User: How can an antibody grip a site crowded with both acidic and basic side chains, where a charge that suits one neighbour may repel the next? The target is a bacterial transcriptional activator domain-containing protein from Haloechinothrix salitolerans.

Target: MEAAQALDALLRDYHAKLAPDLDEAWLEAEREHLHQQVIGAMRALMSCHDEYEERKLATLDAIRALDPTNEALYREIIRTQARLGRHDAIDDTLDLLKRELDKLDERPSSEILQLARSLRSQQYER

Starting antibody Fv: VH: EVQLQESGPSLVKPSQTLSLTCSVTGDSDIPDNPSWIRKFPGNKLEYMGYILENGNTNYHPSLKSRISITRDTSKNQHYLQLSSVTTEDTATYYCANYDMDYWGEGTLVTVSA VL: DIVLTQSPATLSVTPGDSVSLSCRASQSIDLYLHWYQQKSHESPRLLIKYADTLQSGIPSRFSGSGSGTDFTLSINSVETEDFGMYFCQQDRGRQFTFGGGTKLEIK

Computed backbone of the complex, before any changes:
Amino acid sequence: MEAAQALDALLRDYHAKLAPDLDEAWLEAEREHLHQQVIGAMRALMSCHDEYEERKLATLDAIRALDPTNEALYREIIRTQARLGRHDAIDDTLDLLKRELDKLDERPSSEILQLARSLRSQQYER
Amino acid sequence: EVQLQESGPSLVKPSQTLSLTCSVTGDSDIPDNPSWIRKFPGNKLEYMGYILENGNTNYHPSLKSRISITRDTSKNQHYLQLSSVTTEDTATYYCANYDMDYWGEGTLVTVSA
Amino acid sequence: DIVLTQSPATLSVTPGDSVSLSCRASQSIDLYLHWYQQKSHESPRLLIKYADTLQSGIPSRFSGSGSGTDFTLSINSVETEDFGMYFCQQDRGRQFTFGGGTKLEIK
């Protein structure tokens, strides 16, 4: 969000300052510098998103350990794992829930099994 | 990297107690929820039971009066005891974790007079 | 008790054939059906969890399908290392049970 707004402002500033008769070689060099700045900002934004999801997952796991039979926590954990591209970890999360619910003579609901199946099918969509 | 290994006698007489040990080596992150499975002649598998980390057990109903599964986490071992055996208890015995994605090599136990 | 009935009991095929193995439950087990392979002189090996989730390291020629009471393990283009016993297993109820197995053998 913030990087995209900064890019729009920067492009608008350069467009407003450039005269039609400026040397095209000079203008092309400035465009290349701007493109590299945009690419850098986008990479930084993507890195911040992954760090957020990693922190969310760690927080969810800490809360899960304190409330280990709360299926809603496990659903959010596997959603977060899927957003991080960790679809293989979903099975381990389901197995943990199954063991914790077994202590109460219960089983995971169809809802979380169907969610896991849906998240895996999204991995293969084009 | 995680390995499970069964040990115990290969021959037991009828009416005796079959006692097996499962030793776990490798990664210590295996859940503390051991289970036992046996395979009869004729390739029939039977899930015998498990013990959860909180001590709760669940045994096959036909074995409930004769079976005991216990563990010693300080030794990374768990144990199967099956009392009053008959020739029908002849099988290959496997230890595993609760999720049965790690299995021991199996040990053949023959019950014969 | 939940009974799992596997069919056929024996399936004779030539390498390269595609096959399907059936597992039927005596009552609904939702998605709590898992598939194991056991080759001669080996321990069982988990292939598929929760009806259709292929386990890490298992070749993609294996696949699973089904829910409720009817489940299928499919092997696309059987290879020589695939011959052996195949078991379904359920853990929906308190008593975990195995099917009687299907022997996959060379024709």

Model: It has to place charges and hydrogen bonds precisely while covering the nonpolar patches between them. All structures and outcomes here are a model's predictions, not laboratory measurements. Numbering runs sequentially along each chain.

User: What happens with phenylalanine in place of both heavy Tyr50 and Tyr98, and serine in place of light Arg94?

Model: This mutant is far less likely to bind, by the model, and finds no reliable pose. Both tyrosines hydrogen-bond to target Asp102 in the parent sequence, Tyr98 also to target Arg107, while Arg94 rests against target Asp105. Phenylalanine lacks the hydroxyl, a plausible cause, though the mutations cannot be separated.

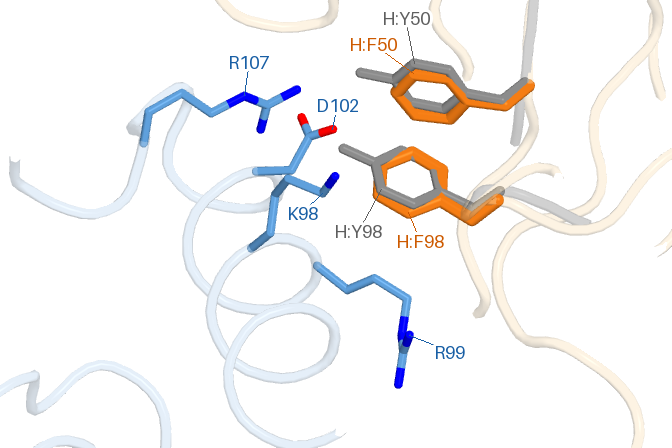
Phenylalanines at heavy 50 and 98, overlaid on the parent pose near target Asp102 and Arg107, with old side chains gray, new ones orange and target residues blue. In every panel, a dashed line is a polar contact in that particular model; the text counts only contacts that most of the models share.

User: And tyrosine in place of heavy Asp32, serine in place of heavy Asp99, and glutamate in place of light Asp30?

Model: The model rates it more likely to bind, so it becomes the parent sequence. Asp99 pairs with target Arg99 but sits near target Asp95; serine hydrogen-bonds to target Lys98 and Asp102 instead, perhaps relieving repulsion. Glu30 keeps the bond to target Ser110, and heavy 32 makes no lasting contact either way. The pose shifts, moving heavy Tyr50 from target Asp102 to Asp105.

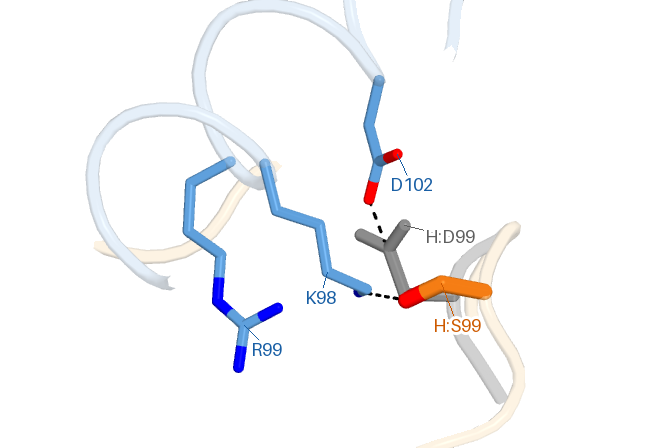
Serine in place of heavy Asp99, with the old binder overlaid on the new pose, near target Lys98, Arg99 and Asp102.

User: What about serine in place of heavy Tyr50, lysine in place of heavy Asp101, and threonine in place of light Phe96?

Model: Binding becomes much less likely, with no dependable pose predicted. Serine is probably too short to reproduce Tyr50's contact with target Asp105. Asp101 and Phe96 only graze target Lys98 and Arg107, respectively, but a lysine near Lys98 could be repelled.

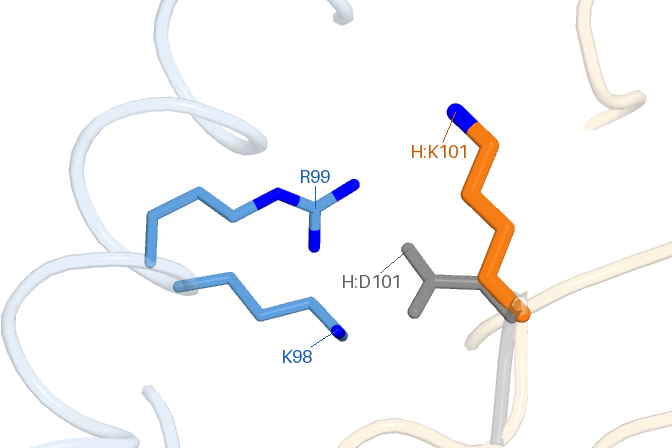
Lysine in place of heavy Asp101, overlaid on the parent pose near target Lys98 and Arg99.

User: Suppose we put tyrosine in place of heavy Asn33, lysine in place of heavy Tyr98, and threonine in place of light Leu31?

Model: The model finds this far less likely to bind and cannot place it confidently. In the parent, Asn33 bonds to target Asp102's backbone, Leu31 covers target Leu113 and Gln114, and Tyr98 bonds to target Asp105 and Arg107. Lysine could suit that aspartate yet repel the arginine.

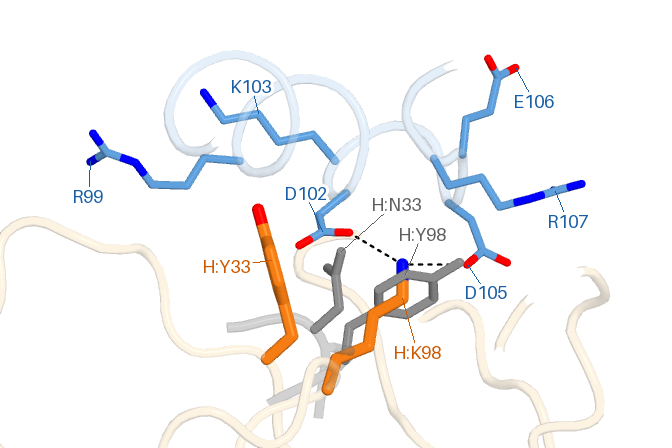
Lysine at heavy 98 and tyrosine at heavy 33, near target Asp102, Asp105 and Arg107.

User: How about phenylalanine in place of light Tyr50 and serine in place of light Asp91?

Model: Predicted binding is much less likely, and the pose is uncertain. Tyr50 lies against target Lys98, Pro108 and Leu113, while light Asp91 meets target Arg107 through packing and a backbone bond. Losing either the hydroxyl or the negative charge might be responsible.

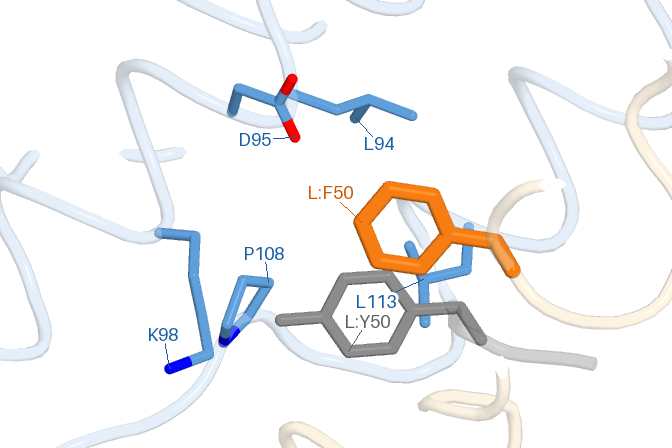
Phenylalanine in place of light Tyr50, near target Lys98, Pro108 and Leu113.

User: And valine in place of heavy Leu52, with lysine in place of light Arg92?

Model: This pair is more likely to bind, by the model, and is carried forward. Valine touches target Asp105 as leucine does, and lysine, like arginine, only brushes target Arg107. Some contacts elsewhere disappear, so the contacts do not explain the gain.

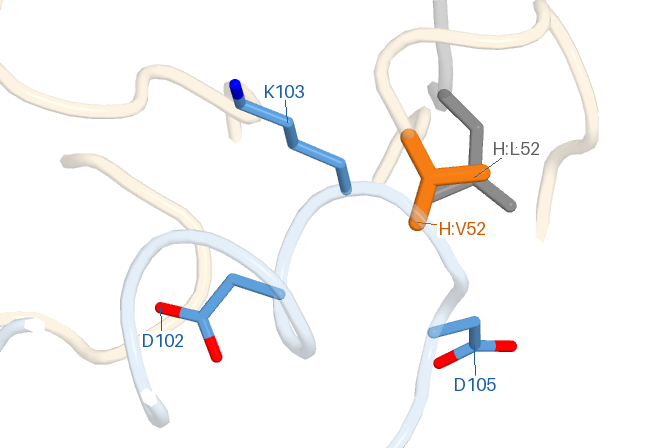
Valine in place of heavy Leu52, near target Asp102, Lys103 and Asp105.

User: What of glycine in place of heavy Asp29, tryptophan in place of heavy Tyr98, and arginine in place of light Lys92?

Model: The predicted chance of binding is about the same, so the parent stays. Tryptophan trades tyrosine's hydrogen bonds for broader packing across target Asp102, Asp105 and Glu106. Arg92 gains a backbone bond to target Arg107, heavy 29 stays out of contact, and light Lys49 loses its salt bridge to target Asp95. Gains and losses may cancel.

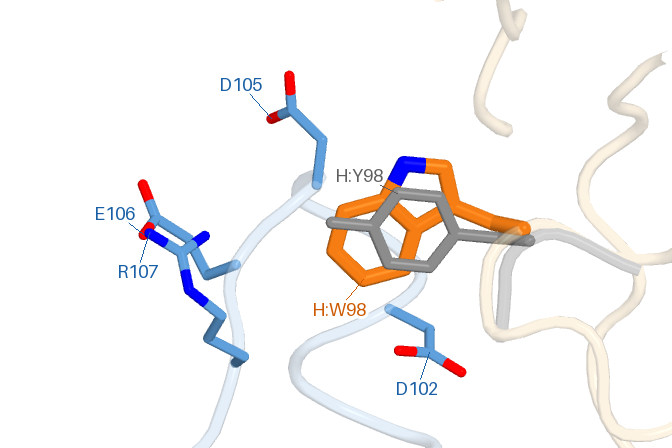
Tryptophan in place of heavy Tyr98, near target Asp102, Asp105, Glu106 and Arg107.

User: Then aspartate in place of heavy Pro31, glutamate in place of heavy Val52, and histidine in place of heavy Tyr98?

Model: By the model, that mutant is far less likely to bind. Heavy 31 loses contact with target Arg99, Glu52 puts negative charge beside target Asp105, and histidine scarcely reaches Tyr98's partners. Repulsion and lost hydrogen bonds probably add up.

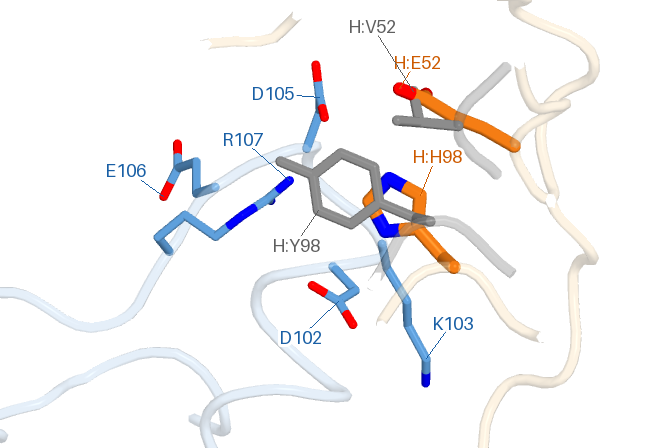
Histidine at heavy 98 and glutamate at heavy 52, near target Asp102, Asp105 and Arg107.

User: What about glutamine in place of heavy Pro31, histidine in place of heavy Tyr50, and aspartate in place of heavy Glu53?

Model: It is about as likely to bind as the parent, by the model, and is not kept. Histidine preserves the packing and hydrogen bond with target Asp105, suggesting that another polar ring can serve. Gln31 lets go of target Arg99, and the shorter Asp53 hardly reaches target Lys103.

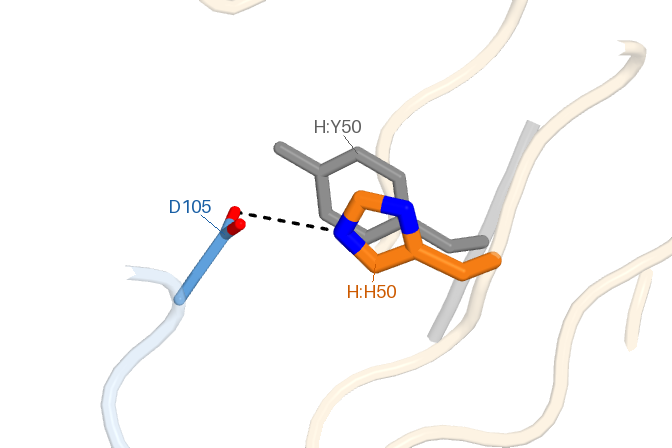
Histidine in place of heavy Tyr50, beside target Asp105.

User: And glutamine in place of both heavy Asn33 and Glu53, isoleucine in place of light Thr53, and serine in place of light Gly93?

Model: Binding is more likely, the model says, making this the new parent sequence. Gln33 switches from target Asp102's backbone to that of Lys103 and packs there, while Gln53 keeps touching Lys103. Ile53 stays against target Asp91 and replaces a hydrogen bond to target Arg120 with packing. Light 93 still just skims target Arg107. Closer packing may help, but no mutation is isolated.

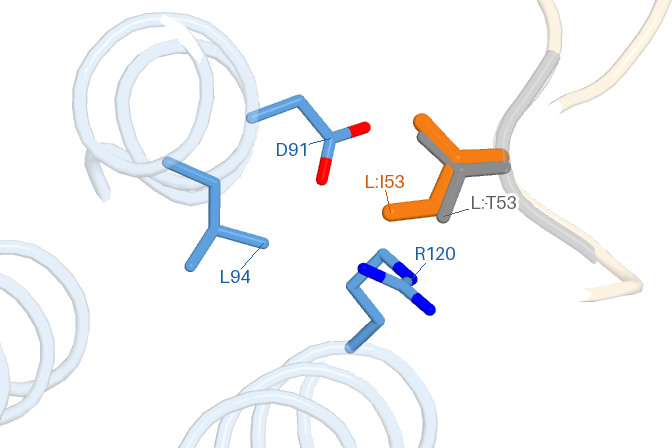
Isoleucine in place of light Thr53, near target Asp91, Leu94 and Arg120.

User: What follows from arginine in place of heavy Tyr98 and, on the light chain, leucine in place of Glu30, aspartate in place of Lys49, and asparagine in place of Arg94?

Model: The model judges binding far less likely. Arg98 forms salt bridges with target Asp102 and Asp105 but sits near the like-charged Arg107. Asp49 swaps target Asp95 for Lys98, Asn94 gives up arginine's hold on target Asp105, and light 30 remains marginal. The new ion pairs apparently cannot offset the losses.

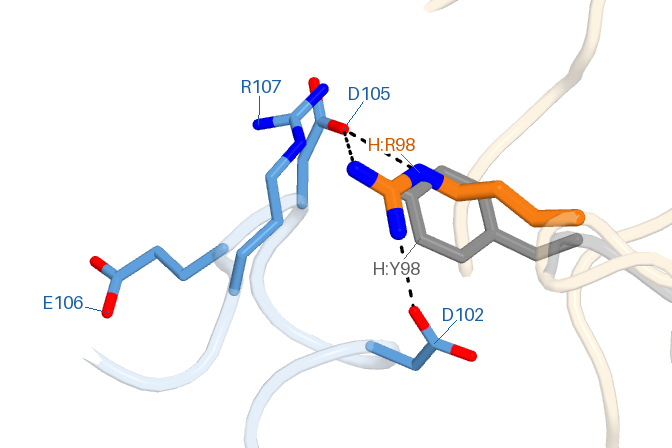
Arginine in place of heavy Tyr98, near target Asp102, Asp105 and Arg107.

User: And tryptophan in place of both heavy Tyr98 and Tyr102, with serine in place of both light Tyr32 and Ala51?

Model: This one is much less likely to bind, by the model. Ser32 loses tyrosine's packing on target Leu113 and its bonds to the backbone of target Pro108 and Ser110. Trp98 retains only target Asp102, heavy 102 stays clear, and Ser51 gains a bond to target Arg117. Since an earlier mutant tolerates Trp98, losing Tyr32 is the likelier cause.

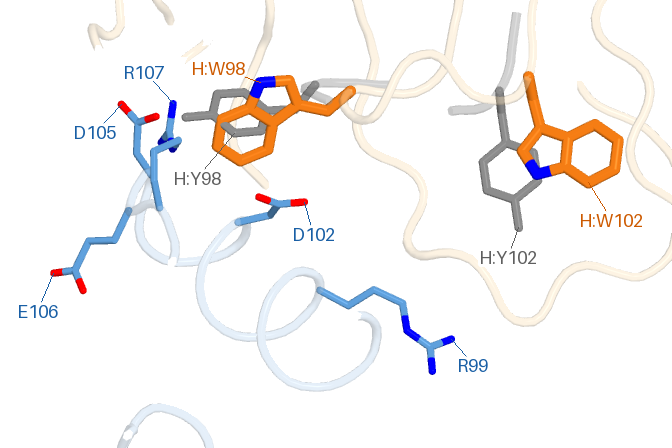
Tryptophans at heavy 98 and 102, with target Asp102, Asp105 and Arg107.

User: How about leucine in place of heavy Thr57 and arginine in place of heavy Met100?

Model: The modelled likelihood of binding is essentially unchanged, and the parent stands. Neither position touches the target consistently before or after, which probably explains it.

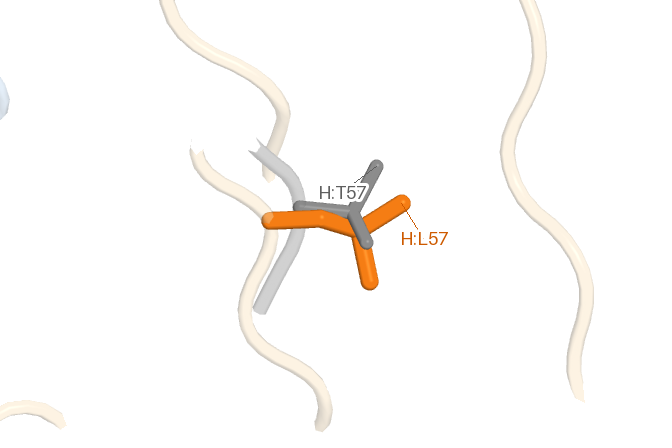
Leucine in place of heavy Thr57, with no target residue close enough to draw.

User: What about leucine in place of heavy Ser99 and, on the light chain, proline in place of Leu31, serine in place of Tyr50, and tryptophan in place of Asp91?

Model: It is far less likely to bind, by the model, which settles on no clear pose. Ser99 now makes little contact, but Leu31 and Tyr50 both cover target Leu113. Replacing them may expose that patch, while tryptophan could crowd target Arg107, where light Asp91 sits.

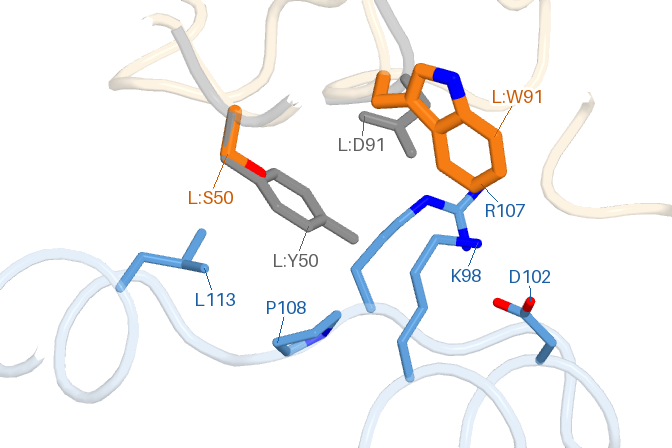
Serine at light 50 and tryptophan at light 91, overlaid on the parent pose near target Lys98, Arg107 and Leu113.

User: And glutamate in place of heavy Asn54 with, on the light chain, methionine in place of Tyr32, asparagine in place of Lys49, and phenylalanine in place of Arg94?

Model: The predicted chance of binding falls sharply, with no trustworthy pose. Asn54 only brushes target Lys103, but the other mutations remove Tyr32's hydroxyl and the charges pairing with target Asp95 and Asp105, probably too much at once.

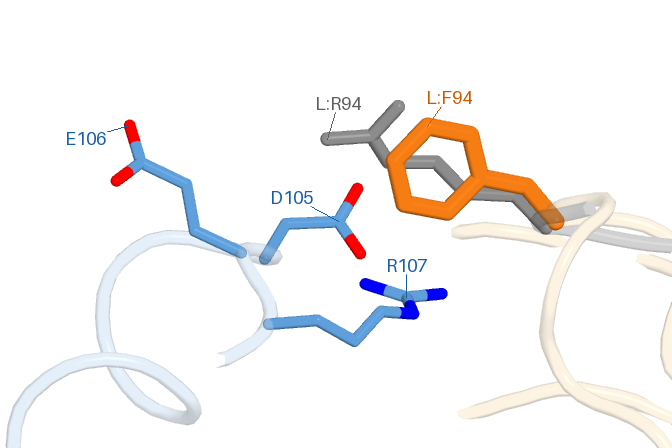
Phenylalanine in place of light Arg94, overlaid on the parent pose near target Asp105, Glu106 and Arg107.

User: Which design comes out best, and what does this target want?

Model: The mutant that introduces heavy Gln33 and light Ile53 is best, with a confidently predicted interface. By the model, it is far more likely to bind than the start.

Final sequence: VH: EVQLQESGPSLVKPSQTLSLTCSVTGDSDIPYQPSWIRKFPGNKLEYMGYIVQNGNTNYHPSLKSRISITRDTSKNQHYLQLSSVTTEDTATYYCANYSMDYWGEGTLVTVSA VL: DIVLTQSPATLSVTPGDSVSLSCRASQSIELYLHWYQQKSHESPRLLIKYADILQSGIPSRFSGSGSGTDFTLSINSVETEDFGMYFCQQDKSRQFTFGGGTKLEIK

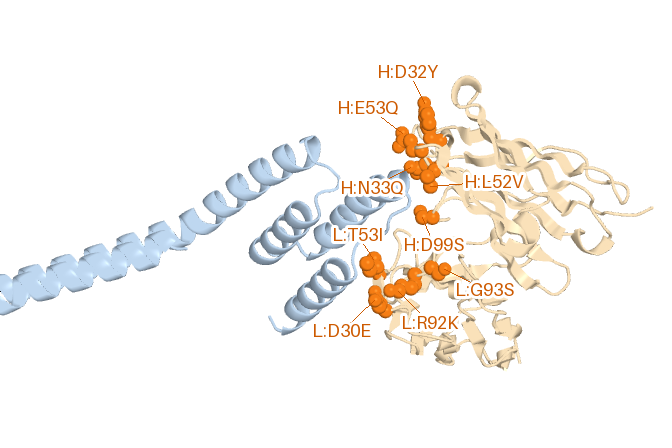
The final complex, with the target pale blue, the binder pale orange and changed side chains as orange spheres.

The predictions favor polar rings around target Asp102, Asp105 and Arg107: tyrosine or histidine at heavy 50, and tyrosine, or sometimes tryptophan, at heavy 98. Light Leu31, Tyr32 and Tyr50 cover target Leu113, with Tyr32's hydroxyl reaching the nearby backbone. Glutamines at heavy 33 and 53 suit target Lys103.

They also favor keeping light Lys49 opposite target Asp95, light Arg94 at target Asp105, light Asp91 at target Arg107, and light Asp52 at target Arg117 and Arg120. Because mutations come in groups, individual roles remain inferences, but the predictions argue against acids at heavy 52 or 99, a positive charge at heavy 98, and stripping the contacting tyrosines down to serine or phenylalanine.